A glutamate with other acidic residues on either side marks the binding site on the target, the endoribonuclease YbeY from Chlamydiota. The binder is a nanobody. All structures and binding outcomes here come from computation, and none has been measured.

Target sequence: MPDPVIPINHMQIHIGINDRQNTLDIDPDAVRKTVVLTLKQEGVHADELEIHFVTTKEICDLHSEYFDDPSSTDCITLPIDPPNTIPYCLLGEVFVCPETAIEYANNHGTDPYQETTLYVVHCILHLLGYTDTEPDAITAMRAAEKRIINTLVSHNAMIHAKTKEAQ

Starting nanobody: QVQLVESGGGLVQPGGRLRLSCAASGFDASKDRMQWYRQSPGTERELVAAILVLLGLADYGDSVKGRFTISRDNAKTTVYLEMNSLKPEDTATYYCSARRPGEHYWGRGTQVTVSS

This is the structural model for those sequences.
């Protein structure tokens, strides 16, 4: 008899979160939910992923050091294994600058947590092979972002501030 | 031809300390992601500590955070795991690992046993 009853959503993944900034208060468990649902929505298996929240200075230094571009940016990606690599997939590392998301949100009257969530999703999609350098690729990237964000909203899996303990 | 050789394991009493070393040859440890994993019989392999490629940051498994420290030497050819305040639950085979795109290298492992 085939074994189809084990749900694919019982995937175990180690999601390391290194928060090096203090401009946005970020709940790491919310980030883990965001990442898990993003990978599930894209049908990707991975065993390990690292998420860094960095300062504007750090992300500019990374761009200058490794990409010959000292300008501020919203994210950097370091792919390591292709998606679904067996027997162990270390998908990669992403670097997200919440301060850039805050600046964007302030300039546009939007929510910095919504923008930060989008930055994380965008970076993950780059690890999955999406690009945004050609018109057809941009269209595919934006469609994936919209699809994923809609799923995150409906499952209350957007990034948010840490829950404060009641008095 | 990448080779990873762990050393420094052994028997130690609870509350003790050990320093594991991982000597790397055949690759550029300064550019590769370096990790320690551990595994006890009957359990899944778990991440203990990692030195990340960019920024030189470290990540740790929840059960060891604050007690273990990963580091590497100035030449970036040896990675260390300083283990403090050891508990019986830390008993495992500890494996050094190195990652580069499309490649995943493992050492043979070194046994750490924490027992009174």
């Amino acid at each position: 008899m085939p074994d189809p009853v084990i749900p694919i959503n019982h995937m175990q993944i180690h999601i390391g979160i290194n928060d090096r900034q203090n401009t946005l208060d970020i709940d790491p468990d919310a980030v883990r939910k965001t990442v898990v649902l993003t990978l599930k929505q894209e049908g990707v298996h991975a065993d390990e992923l690292e998420i860094h929240f960095v300062t504007t200075k750090e992300i500019c230094d990374l761009h200058s050091e490794y990409f010959d571009d000292p300008s501020s940016t919203d994210c950097i990606t370091l792919p390591i294994d292709p998606p679904n690599t067996i027997p162990y997939c270390l998908l990669g590392e992403v670097f997200v600058c919440p301060e850039t998301a805050i600046e964007y949100a302030n300039n546009h009257g939007t929510d910095p947590y919504q923008e930060t969530t989008l930055y994380v999703v965008h970076c993950i999609l780059h690890l999955l092979g999406y690009t945004d350098t050609e018109p057809d690729a941009i269209t595919a990237m934006r469609a994936a972002e919209k699809r994923i964000i809609n799923t995150l909203v409906s499952h209350n899996a957007m990034i948010h501030a840490k829950t404060k303990e009641a008095q | 031809q990448v080779q990873l050789v762990e050393s420094g394991g052994g028997l130690v009493q609870p509350g003790g300390r050990l320093r594991l070393s991982c000597a790397a040859s055949g690759f550029d440890a300064s550019k590769d992601r370096m990790q320690w994993y551990r595994q006890s019989p009957g359990t899944e392999r778990e991440l203990v500590a990692a030195i990340l490629v960019l920024l030189g940051l470290a990540d740790y498994g929840d059960s060891v955070k604050g007690r273990f420290t990963i580091s590497r030497d100035n030449a970036k050819t040896t990675v260390y795991l300083e283990m403090n305040s050891l508990k019986p639950e830390d008993t495992a085979t500890y494996y050094c690992s190195a990652r580069r795109p499309g490649e995943h290298y493992w050492g043979r492992g070194t046994q750490v046993t924490v027992s009174s």

That glutamate is the target's Glu50, which lies on a sheet with Glu48 and Glu93. Numbering runs sequentially along each chain, not by an antibody scheme. Each step mutates the nanobody's current lead, initially the starting design, and the residues it contacts are the target's.

Arg33 in CDR1 forms salt bridges with Glu48, Glu50 and Glu93 and rests against Leu90. Would R33W help or hurt the predicted interaction?

Result: Hurt. The model finds no reliable pose. Tryptophan offers bulk but no positive charge, which probably leaves the acidic cluster without a partner.

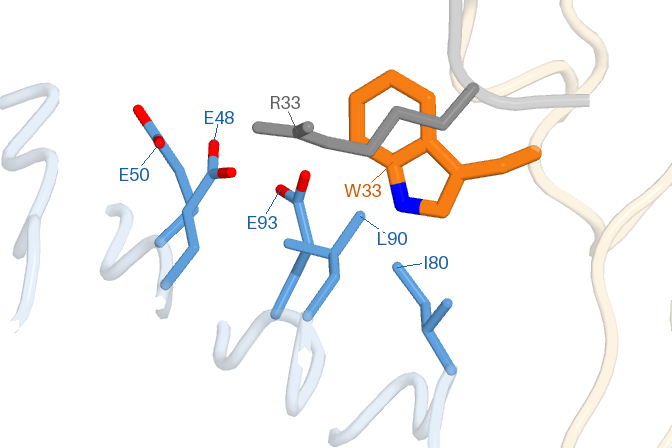
R33W near the target's Glu48, Glu50 and Glu93, with the old side chain gray, the new one orange and target residues blue. The close-ups each come from a single predicted structure, whose polar contacts are dashed; some don't hold up in repeat predictions, and the text doesn't count them.

R33D+P101A reverses that same charge and replaces a CDR3 proline that grazes Pro79 and Ile80. Is this a predicted improvement or a regression?

Result: A regression, again with an uncertain pose. Aspartate facing glutamates should be repelled, though the proline's share cannot be separated.

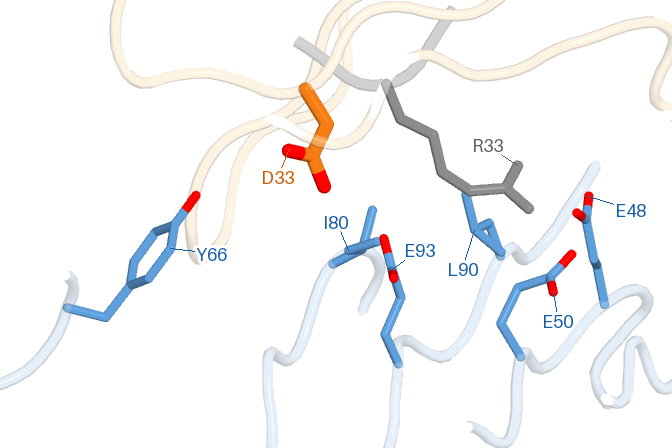
R33D with the target's Glu48, Glu50 and Glu93.

Leu55 in CDR2 packs against Leu62 and Phe95. With L55A, would predicted binding suffer?

Result: No, it improves greatly, and this becomes the current lead. Ala55 has no lasting contact, but the pose shifts. The nanobody's Val53 reaches Glu93, its Leu54 trades Tyr66 for Arg20, and its Arg99 meets Ile80. The leucine may have been keeping the loop from a better fit.

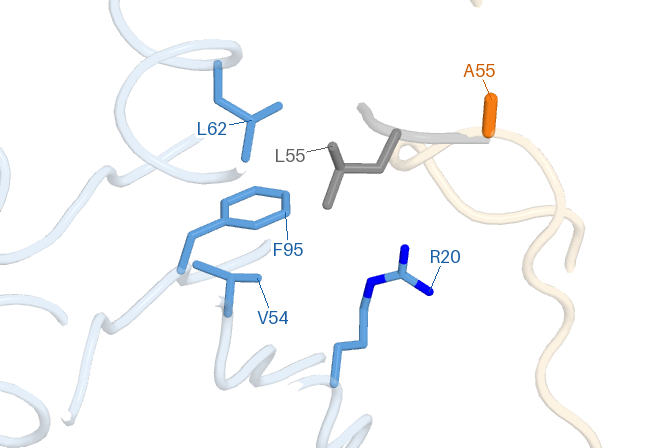
L55A with the target's Arg20, Leu62 and Phe95.

Leu52 in CDR2 lies against Glu50. Framework Asp59 hydrogen-bonds to His14 and also sits against Glu50, despite their like charges. Does L52S+D59R help or hurt in the model?

Result: It hurts badly, and no dependable pose emerges. Lost leucine packing, a lost bond to His14, or both could be responsible.

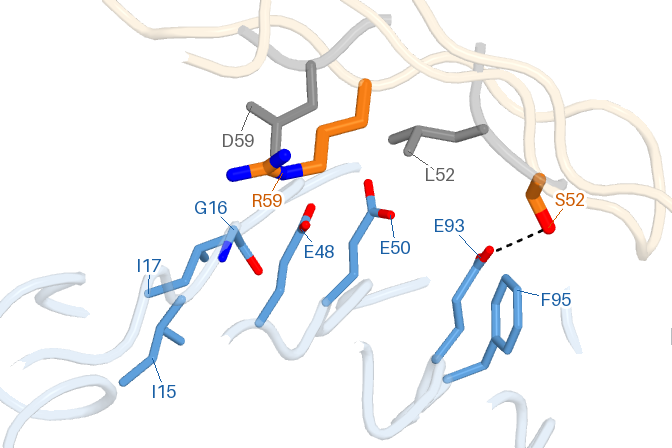
L52S+D59R with the target's Glu48, Glu50 and Glu93.

The nanobody's Gln35 only brushes Leu90, and its Pro101 brushes Pro79 and Ile80. Does Q35S+P101Y compute as an improvement or a regression?

Result: A regression. Neither new residue keeps a steady contact, and losing such faint ones does little to explain the decline.

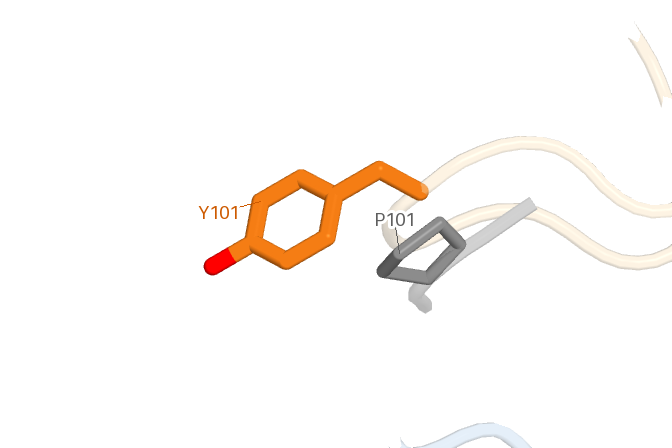
P101Y, with the old binder laid onto the new pose and no target residue near enough to draw.

L57A+P101A shortens a CDR2 leucine that packs on Asn18 and replaces the proline beside Pro79 and Ile80. Would modelled binding suffer?

Result: No, it improves, and both mutations join the current lead. Ala57 just skims Asn18 and Arg20, while Ala101 has no regular partner. In CDR3, Arg99 gives up Asp81 and Leu90 for a hydrogen bond to the Pro79 backbone, and His104 settles on Leu90. Relief of crowding and a more flexible CDR3 are both plausible causes.

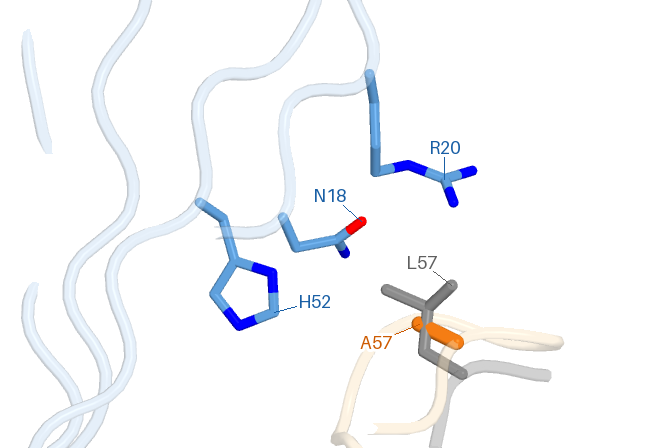
L57A with the target's Asn18, Arg20 and His52.

D59G removes the side chain that bonds to His14 and sits close to Glu50. Is that expected to help or hurt?

Result: Hurt, severely, with no trustworthy pose. The bond and packing at His14 seem to be worth more than relief from the like charge, although glycine may also loosen the strand.

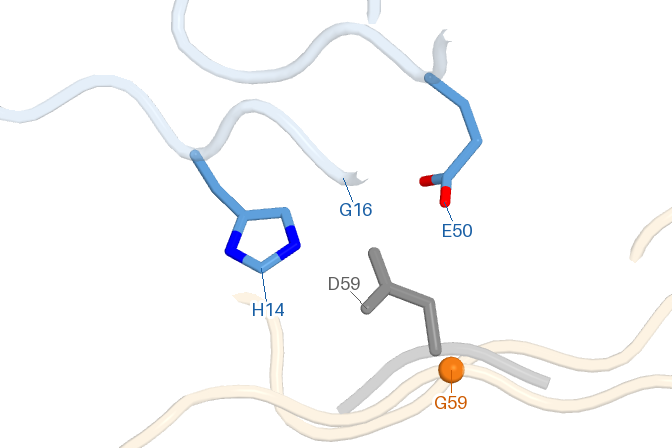
D59G, laid onto the earlier design's pose, with the target's His14, Gly16 and Glu50.

The nanobody's Leu52 now packs on Glu50 and His52, while its Arg99 holds the Pro79 backbone and touches Ile80. Is L52K+R99Y a predicted gain or loss against the current lead?

Result: A large loss, and the model cannot place the binder with confidence. Lysine near glutamates sounds attractive, but it may be costly to bury, and tyrosine may disturb CDR3.

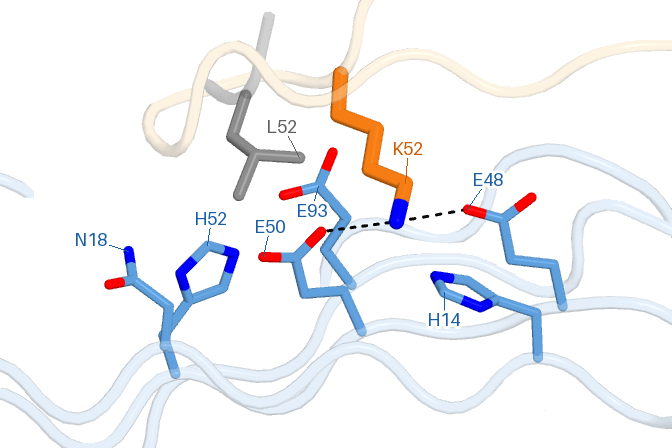
L52K with the target's Glu48, Glu50, His52 and Glu93.

Val53 in CDR2 packs against Tyr66, Leu78 and Glu93, and Arg99 still holds Pro79 and Ile80. Would predicted binding suffer with V53K+R99P?

Result: No, it improves, and the pair is carried forward. Lys53 forms a salt bridge with Glu65 while lying against Tyr66, and Pro99 keeps the Ile80 contact. The nanobody's Ala55 backbone also bonds to Arg20, though its Asp59 comes near the like-charged Glu48. Lysine seems suited to this helix, offering a greasy stem to the ring and a charged tip to the acid, but neither mutation is tested alone.

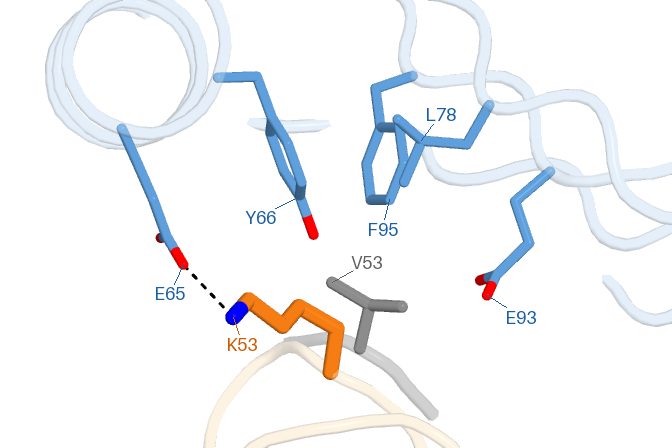
V53K with the target's Glu65, Tyr66, Leu78 and Glu93.

L52I+A101P reshapes the leucine on Glu50 and His52 and restores proline where alanine has no steady contact. Would the model find this helpful or harmful?

Result: Very harmful. Ile52 only grazes Asn18, Glu50, His52 and Glu93, and Pro101 grazes Pro79 and Ile80. The nanobody's His104 loses Ile80, though its Gln35 gains a bond to Glu48 and its Pro99 reaches Leu90. Isoleucine's early branch may fit the sheet poorly, or proline may distort CDR3.

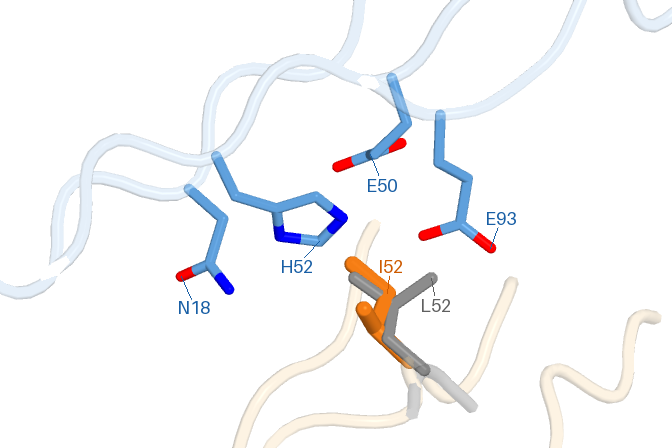
L52I with the target's Asn18, Glu50, His52 and Glu93.

The nanobody's Gln35 lightly touches Leu90, as its Ala57 does Asn18 and Arg20. Is Q35D+A57L an improvement or a regression in predicted binding?

Result: A steep regression, without a credible pose. Added negative charge near an acidic surface and renewed bulk at position 57 are both suspects.

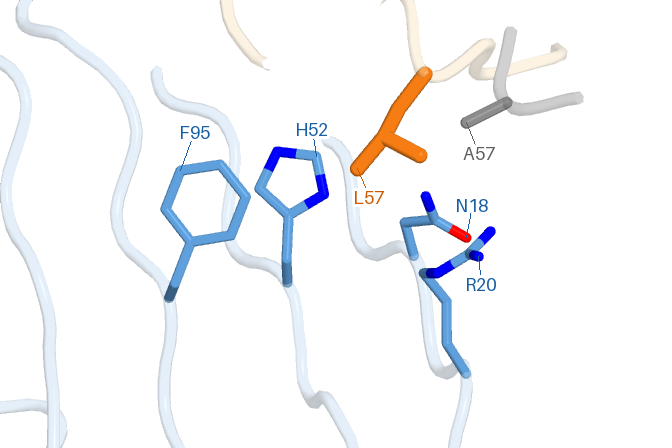
A57L with the target's Asn18, Arg20 and His52.

In CDR3, Pro99 rests on Ile80, while His104 packs on Ile80, Asp81 and Leu90 and hydrogen-bonds to Asp81. With P99V+H104R, is binding expected to suffer?

Result: Yes, heavily. The binder adopts a different pose, with Val99 on Ile80 and Leu90, and Arg104 salt-bridged to Asp81 and touching Ile86. These contacts apparently cannot replace the fit of proline and histidine.

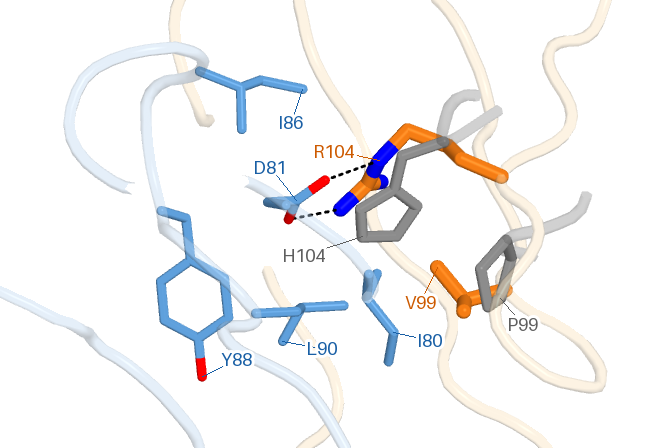
P99V+H104R with the target's Ile80, Asp81, Ile86 and Leu90.

R33T+L54V replaces the arginine in the glutamate cluster and shortens a CDR2 leucine that packs on Arg20, Leu62 and Phe95. Would this help or hurt the modelled interaction?

Result: Hurt, by a wide margin, leaving the pose unresolved. Losing the charge fits the earlier results at position 33, so the valine's own cost is unknown.

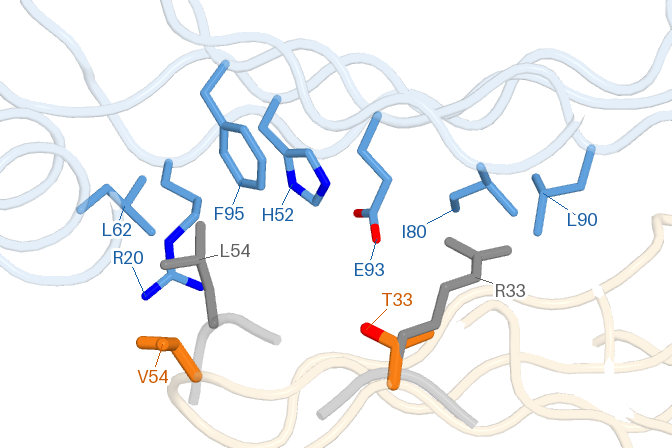
R33T+L54V, laid onto the earlier design's pose, with the target's Arg20, Leu62, Leu90, Glu93 and Phe95.

Asp59 bonds to His14 while sitting near Glu48 and Glu50. Is D59R alone a predicted improvement or regression?

Result: A major regression. Arg59 does form a salt bridge with Glu50, and it bonds to the Ile17 backbone and packs on Gly16. However, it leaves His14, as does the nanobody's Leu47, and framework Arg45 loses Tyr88. As with glycine, giving up His14 appears to be the costly part.

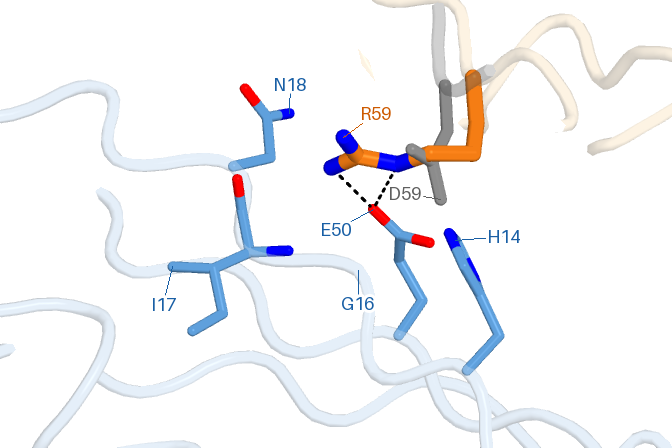
D59R with the target's His14, Gly16, Ile17 and Glu50.

Ala57 makes only glancing contact with Asn18 and Arg20. If A57L is made by itself, does computed binding suffer?

Result: Yes, greatly. Leu57 packs on both residues, and the nanobody's Lys53 gains a bond to Tyr66. But its Leu52 loses His52, its Ala55 loses the Arg20 bond, and its His104 loses Ile80. The larger side chain probably wedges the binder out of position.

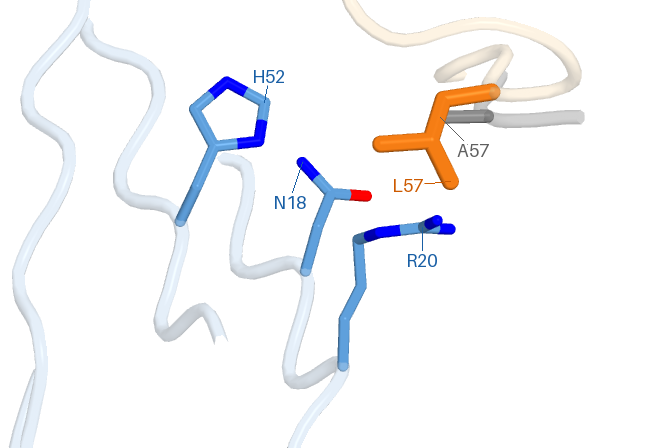
A57L with the target's Asn18, Arg20 and His52.

A57V puts a smaller branched side chain in place of that alanine by Asn18 and Arg20. Does it help or hurt in the prediction?

Result: It hurts, though less than leucine. Val57 packs on Asn18, while the nanobody's Arg33 loses its salt bridge to Glu50, its Leu52 loses His52, and its Leu54 loses Phe95. The penalty seems to grow with side-chain size.

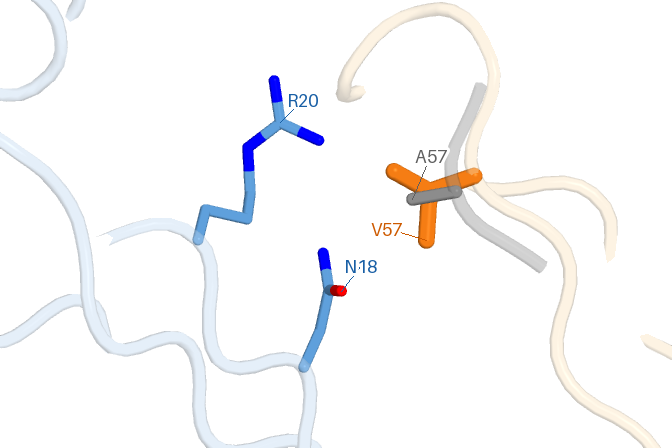
A57V with the target's Asn18 and Arg20.

L52F puts an aromatic ring where leucine covers Glu50 and His52. Is it predicted to be an improvement or a regression?

Result: Neither; it performs on par, and the current lead stays. Phe52 keeps both contacts and adds Glu93. The nanobody's Lys53, Leu54 and Pro99 gain some packing, but its Arg33 loses the Glu50 salt bridge, so the changes may cancel.

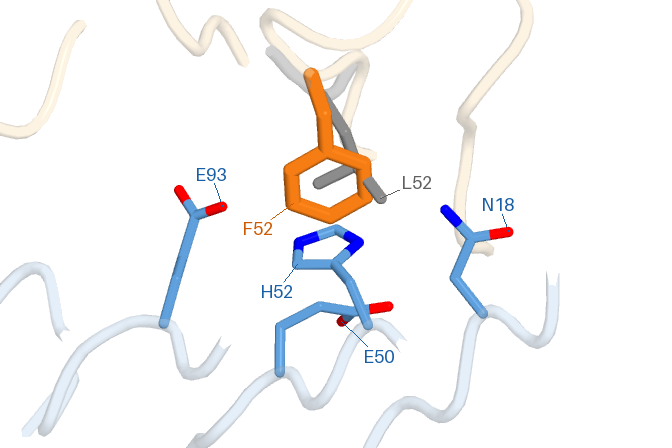
L52F with the target's Asn18, Glu50, His52 and Glu93.

The best design overall carries V53K+L55A+L57A+R99P+P101A. It is predicted to bind far better than the start, with a confidently modelled interface.

Final nanobody: QVQLVESGGGLVQPGGRLRLSCAASGFDASKDRMQWYRQSPGTERELVAAILKLAGAADYGDSVKGRFTISRDNAKTTVYLEMNSLKPEDTATYYCSAPRAGEHYWGRGTQVTVSS

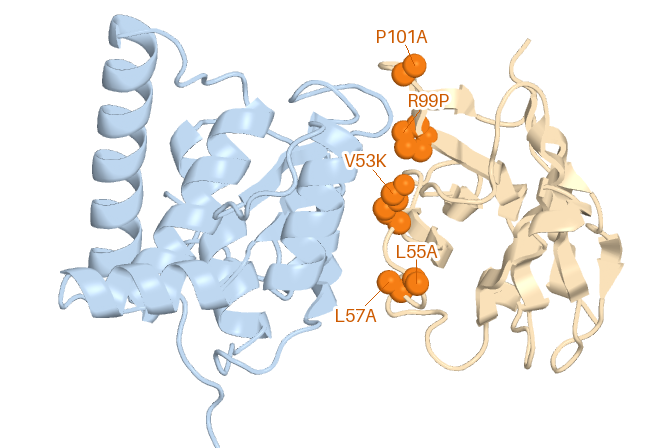
The final complex, with the target pale blue, the binder pale orange and side chains that differ from the start as orange spheres.

For this target, the predictions favor a binder with arginine at 33 to meet the glutamate cluster and aspartate at 59 to hold His14. Position 52 suits leucine or phenylalanine lying over Glu50 and His52, while 55 and 57 do best with small alanines. The favored design also sets Leu54 against Leu62 and Phe95, Lys53 against the target's Glu65 and Tyr66, and Pro99 and His104 against the loop around Ile80, though their individual contributions are not isolated. Its framework Tyr37, Arg45 and Leu47, never mutated, cover the target's Glu48, Tyr88 and His14.

The predictions argue against removing the positive charge at 33, adding bulk at 55 or 57, and sacrificing the His14 bond for a tempting salt bridge. A new contact appears worthwhile only when the rest of the interface stays well seated.